# A two-helix minibinder for ribosomal protein uL10

The surface our binder covered was a long, largely hydrophobic helical face, joined by loops to shorter helices and a patch of strand. It belonged to the large ribosomal subunit protein uL10 of Chloroflexus aurantiacus.

Target sequence: MPTPRKIETVSTLTEKLNRAQLVVVADYRGDGKGMSVADMTELRRKLREHGGEVVVAKNTLLKIAAHNTGHEALDPLLAGPTAVTLGYDDVSKVAKALLDYLKSGNKSFTVRGALLGNTLLPADALEQVTKLPSREQALAQVVGGIAAPVSGVVGVLNAAISNVLYVLQARIDQLQPQGETA

Starting binder: SLEERVEELFEKLEKAEKEVAFYFEMLANMFEGEGEVNKLLDKNEEKYQKLLEELREKLEEIREKVEKLQ

The predicted pose of the binder on its target:
């Protein structure tokens, strides 16, 4: 029989996973030494600024809670010393806060992957999550026919390719100045 | 070299293709079950996929011309 404390922990984790839009799974002892209490406290503080939180829990309890909420996709990530970061509303800002924290020093915290809604993401996709609009911003962009983050990337690429074509054509013209192209 | 510049642009194009696909996949998940929003999302995505394909075709033409100069 599970203990009353384990039952309470699973219930709490289940409620949190049910509310969460973003679940980032990490190893909090990635270098073997682990995060200090002070490091973990600071991470919790930074995440709370954007409505996020971090929870350390046993994988067996996390697995039960994930299955209770239809998040079985988390199973491959639930191995070793596990911390989960939860983003409820402003997932892009929670993701940014986590990544900024990781870049700020030599921490033992290593991202294994994430779940955004029902989509399993590799660890390196988390940077792109920081660029996603809020639901309200996304709706306004979609209704207006605008995809600003995407249009910027495509526009810069278009300009770079056009510039190379211009330089190439000028070099071709220099080799054949009577208007013929090679 | 111009060849290195062209290959760098192919790498940037591949990255852009992945970023566009990721963006629209995430928005489609965000608006799952909202058919009218998803129709607008599909239209927007088709626009950017077409632009990226046009850029790929242009970059392939550039590569061929660079090889011809060599």
């Amino acid at each position: 029989m599970p203990t009353p404390r384990k039952i309470e922990t699973v219930s709490t984790l289940t409620e949190k996973l049910n509310r969460a839009q973003l679940v980032v799974v990490a190893d909090y002892r990635g270098d073997g030494k682990g995060m200090s209490v002070a490091d973990m406290t600071e991470l919790r503080r930074k995440l709370r600024e954007h409505g996020g939180e971090v929870v350390v829990a046993k994988n067996t309890l996390l697995k039960i809670a994930a299955h209770n909420t239809g998040h079985e996709a988390l199973d491959p990530l639930l191995a070793g010393p596990t911390a989960v970061t939860l983003g409820y509303d402003d997932v892009s800002k929670v993701a940014k806060a986590l990544l900024d924290y990781l870049k700020s020093g030599n921490k033992s915290f290593t991202v294994r992957g994430a779940l955004l809604g029902n989509t399993l993401l590799p660890a390196d996709a988390l940077e792109q999550v920081t660029k996603l609009p809020s639901r309200e911003q996304a709706l306004a962009q979609v209704v207006g026919g605008i995809a600003a983050p995407v249009s910027g990337v495509v526009g810069v690429l278009n300009a770079a390719i056009s510039n190379v074509l211009y330089v190439l054509q000028a070099r071709i013209d220099q080799l054949q100045p009577q208007g013929e192209t090679a | 070299s111009l060849e290195e510049r062209v290959e760098e642009l192919f790498e940037k194009l591949e990255k852009a293709e992945k970023e566009v696909a990721f963006y629209f996949e995430m928005l489609a998940n965000m608006f799952e079950g909202e058919g009218e929003v998803n129709k607008l999302l599909d239209k927007n995505e088709e626009k950017y996929q077409k632009l990226l394909e046009e850029l790929r075709e242009k970059l392939e033409e550039i590569r061929e011309k660079v090889e011809k100069l060599q």

The binder had 70 residues, folded into two helices. Its structures and outcomes all came from a computational model, so they were plausible predictions that no experiment had checked. Residues numbered above 100 are the target's, and the rest are the binder's unless stated otherwise.

## The margins of the interface

We began with N29W, N44S and I62M. N29 had hydrogen-bonded to T119, N44 had rested on G145, and I62 on L165 and L168. According to the structural model, the combination decreased binding. W29 only grazed the target's Q21, S44 grazed A147, and M62 shifted toward I161 and V164 while keeping L165. Losing the hydrogen bond may have mattered, but no single mutation could be blamed.

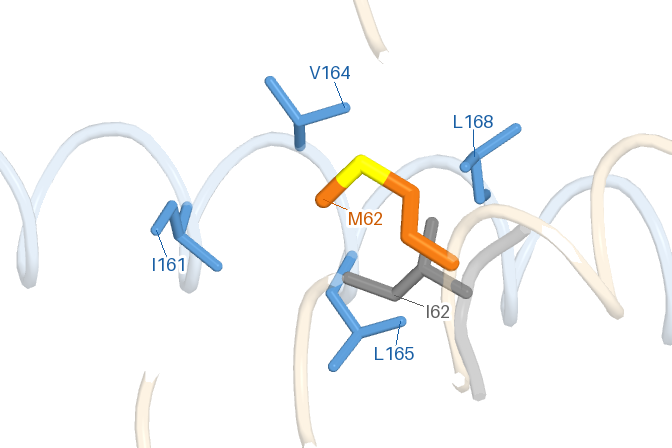
I62M near the target's I161, V164, L165 and L168, with the old side chain gray, the new one orange and target residues blue. Only one of the repeated predictions is pictured each time, with dashes for its possible hydrogen bonds; the text goes by what most predictions agree on, which may be fewer bonds.

Next came E25D, at a glutamate that had just brushed T119. Contact with the target was expected to persist essentially unchanged, and the starting design remained the running best. D25 made no lasting contact, while N29 gained a hydrogen bond to the L116 backbone. There was probably little here to lose.

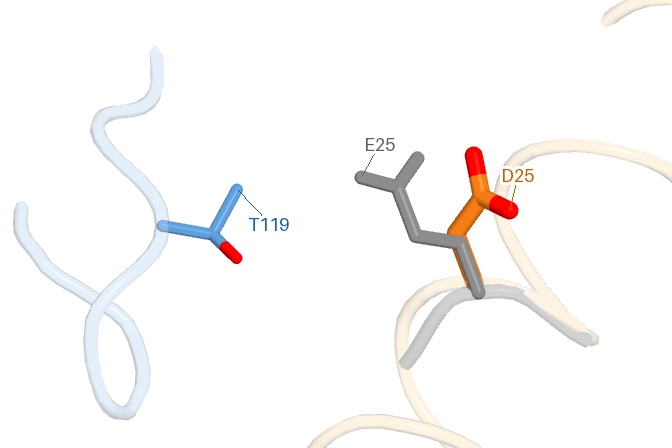
E25D beside the target's T119.

We then tried L2I, L40M and K65H. L2 had skimmed V164 and L168, L40 had leaned on V142, and K65 on L168. The predicted hold on the target was looser. All the new side chains kept the same partners, so the contacts did not explain the decline.

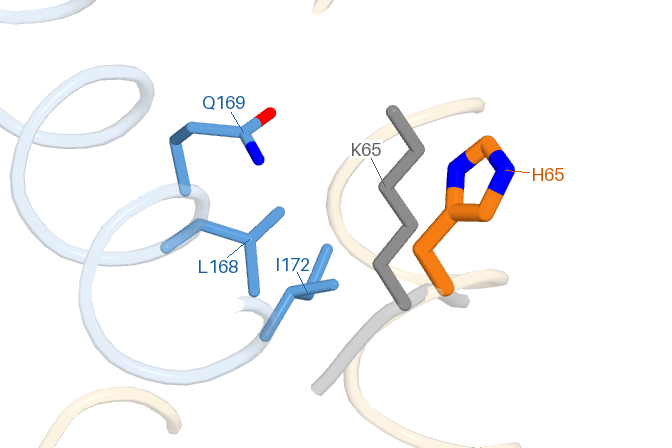
K65H near the target's L168, Q169 and I172.

## The first helix and its neighbors

Another variant combined F22V, L40M and L59A. F22 had covered L121, Q128 and L132, L40 had touched V142, and L59 had touched I161. Relative to the running best, this made an equivalent binder in the model, and it was set aside. V22 kept only Q128, M40 moved to V143, and A59 lost touch. New packing elsewhere, including F24 against V150, may have compensated.

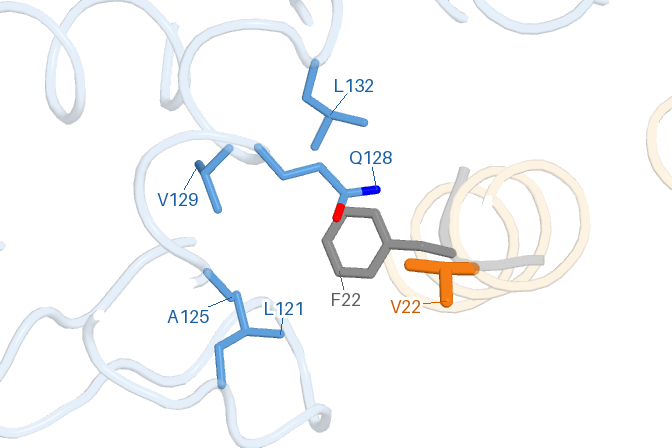
F22V among the target's L121, A125, Q128, V129 and L132.

K18E, Y23F and E25R followed. K18 and E25 had brushed Q128 and T119, respectively, while Y23 had nestled among P133, A147, P149 and V150 and hydrogen-bonded to Q141. The model found binding essentially unaffected, so we did not keep them. E18 and R25 made no stable contacts. F23 preserved the packing without the hydrogen bond, suggesting that the ring mattered more than its hydroxyl.

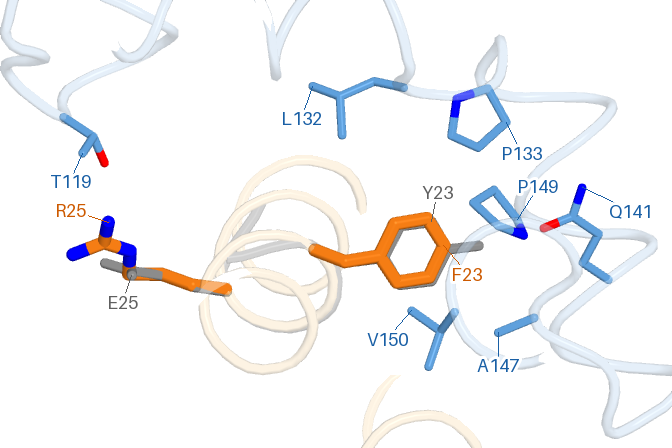
Y23F and E25R, with the target's T119, P133, Q141, A147, P149 and V150.

Y23W changed that same tyrosine, together with M30E and L55F. M30 had lain against R135 and shared a backbone hydrogen bond with it, and L55 had met L157, N158 and I161. With these applied, contact with the target was predicted to weaken. The model could not place the binder reliably, leaving no new contacts to interpret. Crowding by larger rings or the added charge could have contributed.

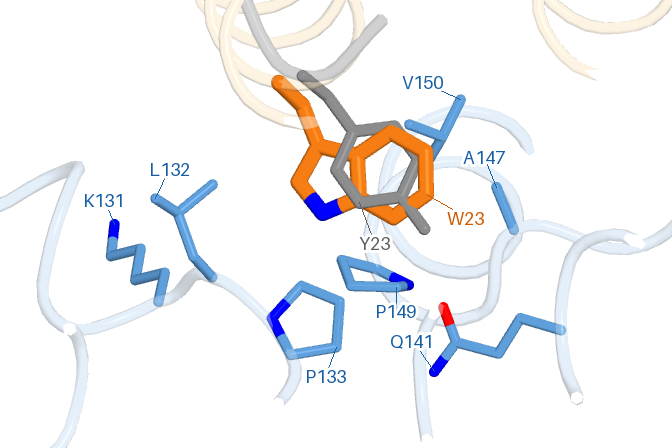
Y23W with the target's P133, Q141, A147, P149 and V150.

## Around the target's central helix and loop

Y48W stood alone, replacing a tyrosine that had sat on A147, V150 and S151. The computed effect was a looser hold. W48 reached V154 but left A147, and on the first helix F22 lost L132 and L27 lost A138. The larger ring may have disturbed how both helices were seated.

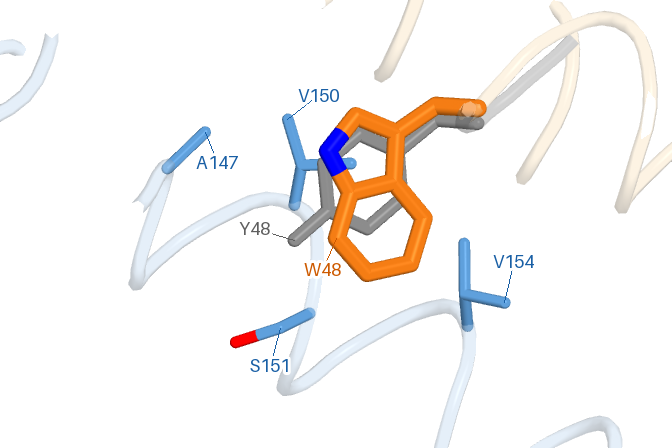
Y48W near the target's A147, V150, S151 and V154.

N44L changed the asparagine resting on G145. Relative to the running best, it made a better predicted binder, and we carried it forward. L44 covered I146 as well as G145, Y48 gained hydrogen bonds to S151 and the A147 backbone, and M26 reached L121. A nonpolar side chain probably suited this greasy loop better than an amide, which is costly to pull out of water.

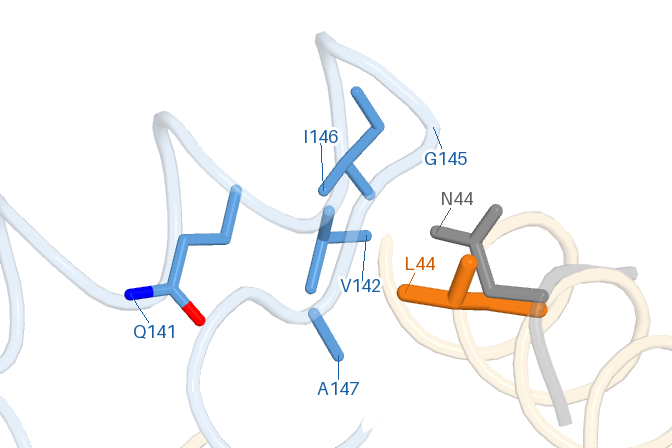
N44L beside the target's V142, G145, I146 and A147.

On that background, L52A shortened a leucine that had pressed against V154. According to the model, it decreased binding. Alanine no longer held any contact with the target, and likely left a gap along the hydrophobic seam.

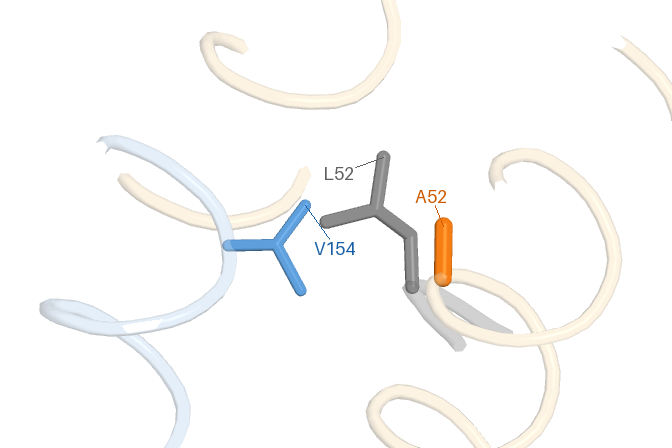
L52A opposite the target's V154.

F31I replaced a ring that had spanned R135, A138 and L139. Contact with the target was expected to stay about as strong, and the running best stood. I31 retained only L139, but E34 picked up packing on L139 and V37 on V142, perhaps offsetting the loss.

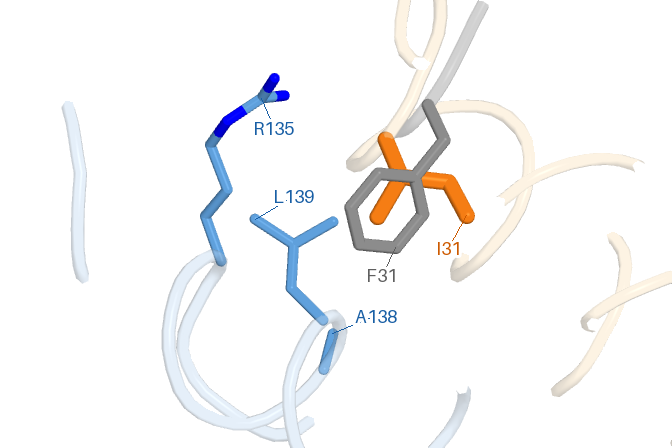
F31I near the target's R135, A138 and L139.

## The first helix, from its tip toward the turn

Then came L13I, E19Q and L27Y. L13 had contacted L157, E19 had skimmed Q128 and V153, and L27 had rested on P133. The modelled hold became tighter, and all three joined the running best. I13 kept L157, and Q19 settled onto Q128 and V153. Y27 stretched across P133, A138, V142 and A147 and took over the hydrogen bond to Q141 from Y23, which shifted toward Q128 and K131. Filling that pocket with a hydroxyl-bearing ring was a plausible explanation, although no variant isolated it.

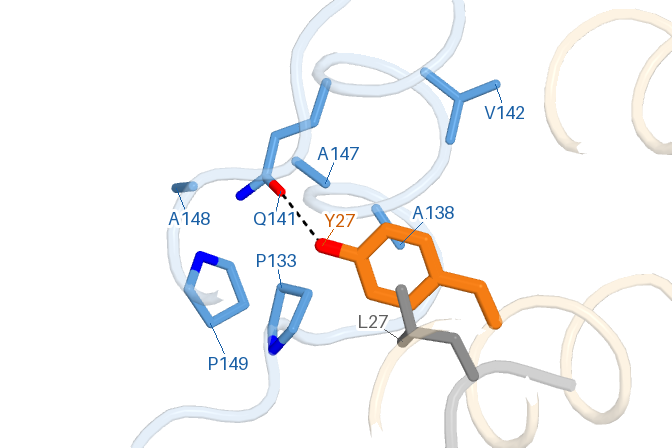
L27Y among the target's P133, A138, Q141, V142, A147 and P149.

E3S altered a glutamate with no persistent target contact. It made an equivalent binder by prediction and was not retained. Serine also stayed clear of the target, so this position presumably faced solvent.

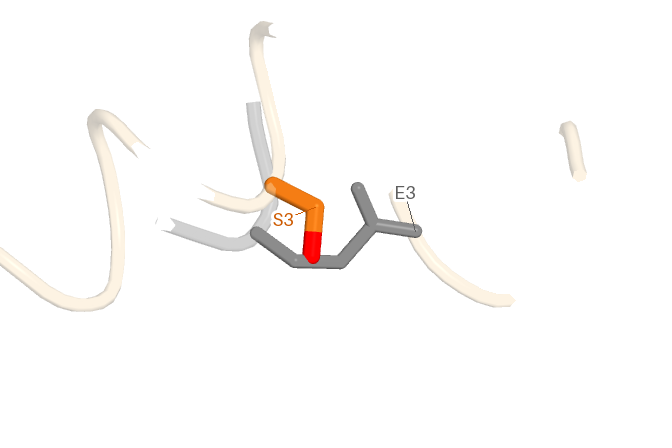
E3S, with no target residue close enough to be drawn.

F22N returned to the phenylalanine covering L121, Q128 and L132. According to the model, it increased binding, and this became the running best. N22 hydrogen-bonded to Q128, Q19 gained a backbone hydrogen bond with the same residue, and M26 reached L121. The earlier valine variant had hinted that the ring was dispensable, and asparagine apparently added a polar match that valine could not offer.

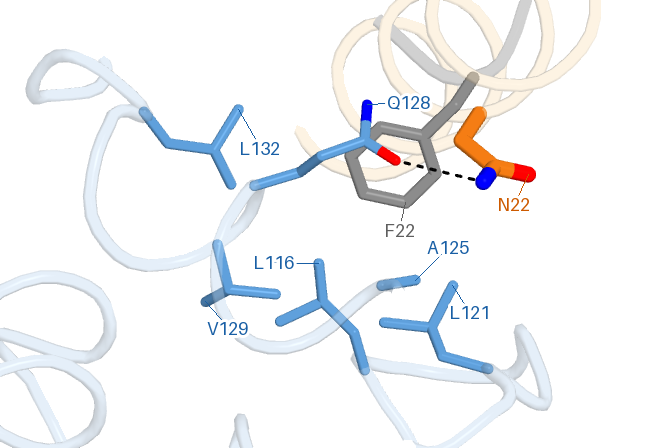
F22N near the target's L116, L121, Q128, V129 and L132.

## The aromatic side chains and their surroundings

Y48K replaced the tyrosine that by now lay on V150 and S151 and hydrogen-bonded to S151 and the A147 backbone. Contact with the target was predicted to weaken sharply. No dependable placement of the binder emerged. A flexible, charged lysine probably could not reproduce the tyrosine's flat packing and well-placed hydroxyl.

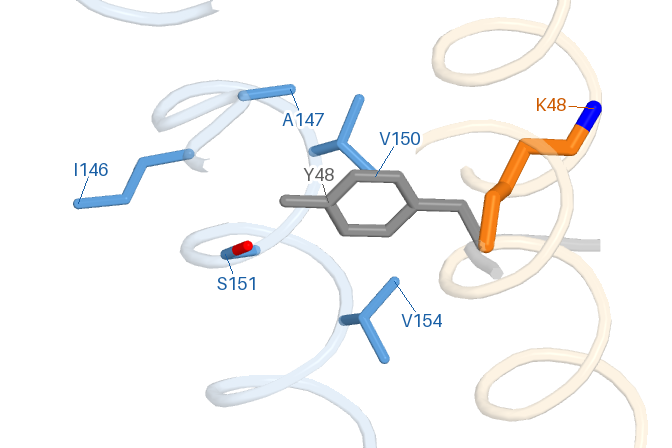
Y48K with the target's I146, A147, V150, S151 and V154.

We next combined Y23W, L40F and L44K. Y23 had touched Q128, L132, P149 and V150, L40 had touched V142 and V143, and L44 had covered V142, G145 and I146. The predicted hold was far looser. W23 kept its partners and added K131, F40 lost V143, and K44 merely grazed G145. K47 also lost a hydrogen bond to the G145 backbone. Replacing the hydrophobic cover at position 44 with a charge was a likely contributor, though the new rings may have shared responsibility.

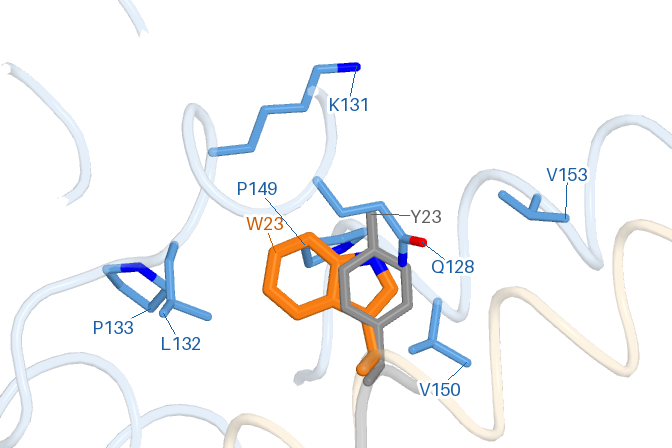
Y23W among the target's Q128, K131, L132, P149 and V150.

A16S, Q19V and F31L came together. A16 had brushed V153 and L157, Q19 had met Q128 through packing and a backbone hydrogen bond, and F31 had spanned R135, A138 and L139. The result was an equivalent binder in the model, so the running best stayed. Each replacement preserved those contacts, which probably explained the tolerance.

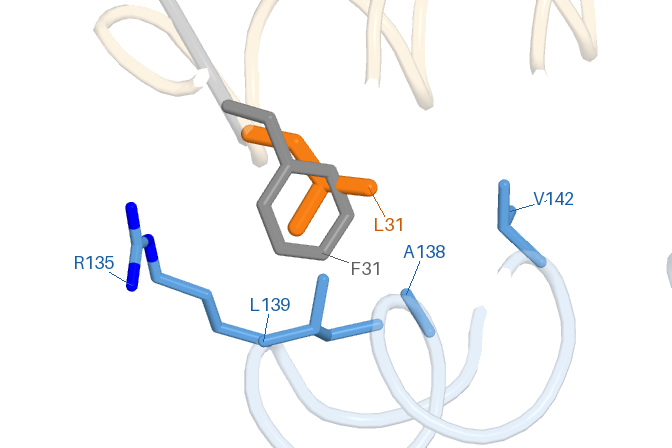
F31L near the target's R135, A138, L139 and V142.

## The whole interface

The best design overall carried L13I, E19Q, F22N, L27Y and N44L. It was predicted to bind far better than the starting design, with a confidently modelled interface.

Final binder: SLEERVEELFEKIEKAEKQVANYFEMYANMFEGEGEVNKLLDKLEEKYQKLLEELREKLEEIREKVEKLQ

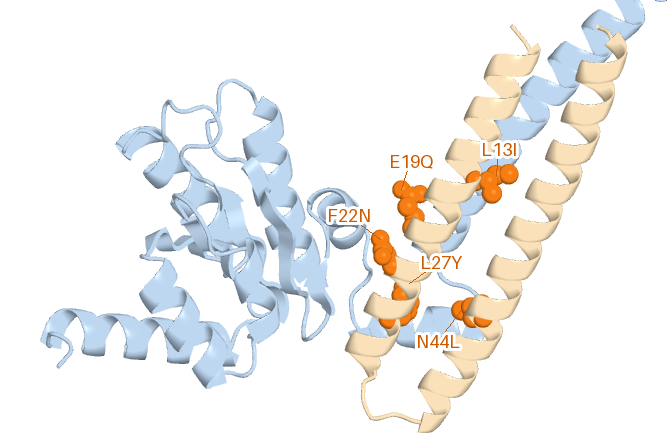
The final complex, with the target pale blue, the binder pale orange and side chains that differ from the start as orange spheres.

The predictions favored a continuous nonpolar seam along the target's long helix, supplied by binder residues such as L9, I13, L52, L55 and I62. Near the G145 loop, they favored leucine at 44 and tyrosine at 48, whose hydroxyl could reach S151 and the A147 backbone. On the first helix, they favored a tyrosine-sized ring at 23 and a small hydrogen-bonding amide at 22, facing Q128. Tyrosine at 27 filled the pocket beside Q141, though its benefit was seen only alongside other mutations. Positions 3 and 25 looked tolerant, and 31 accepted smaller hydrophobic side chains.

The predictions argued against trimming position 52 to alanine or replacing Y48 with tryptophan or lysine. Less certainly, because these came only in combinations, they also disfavored tryptophan at 23 and serine or lysine at 44.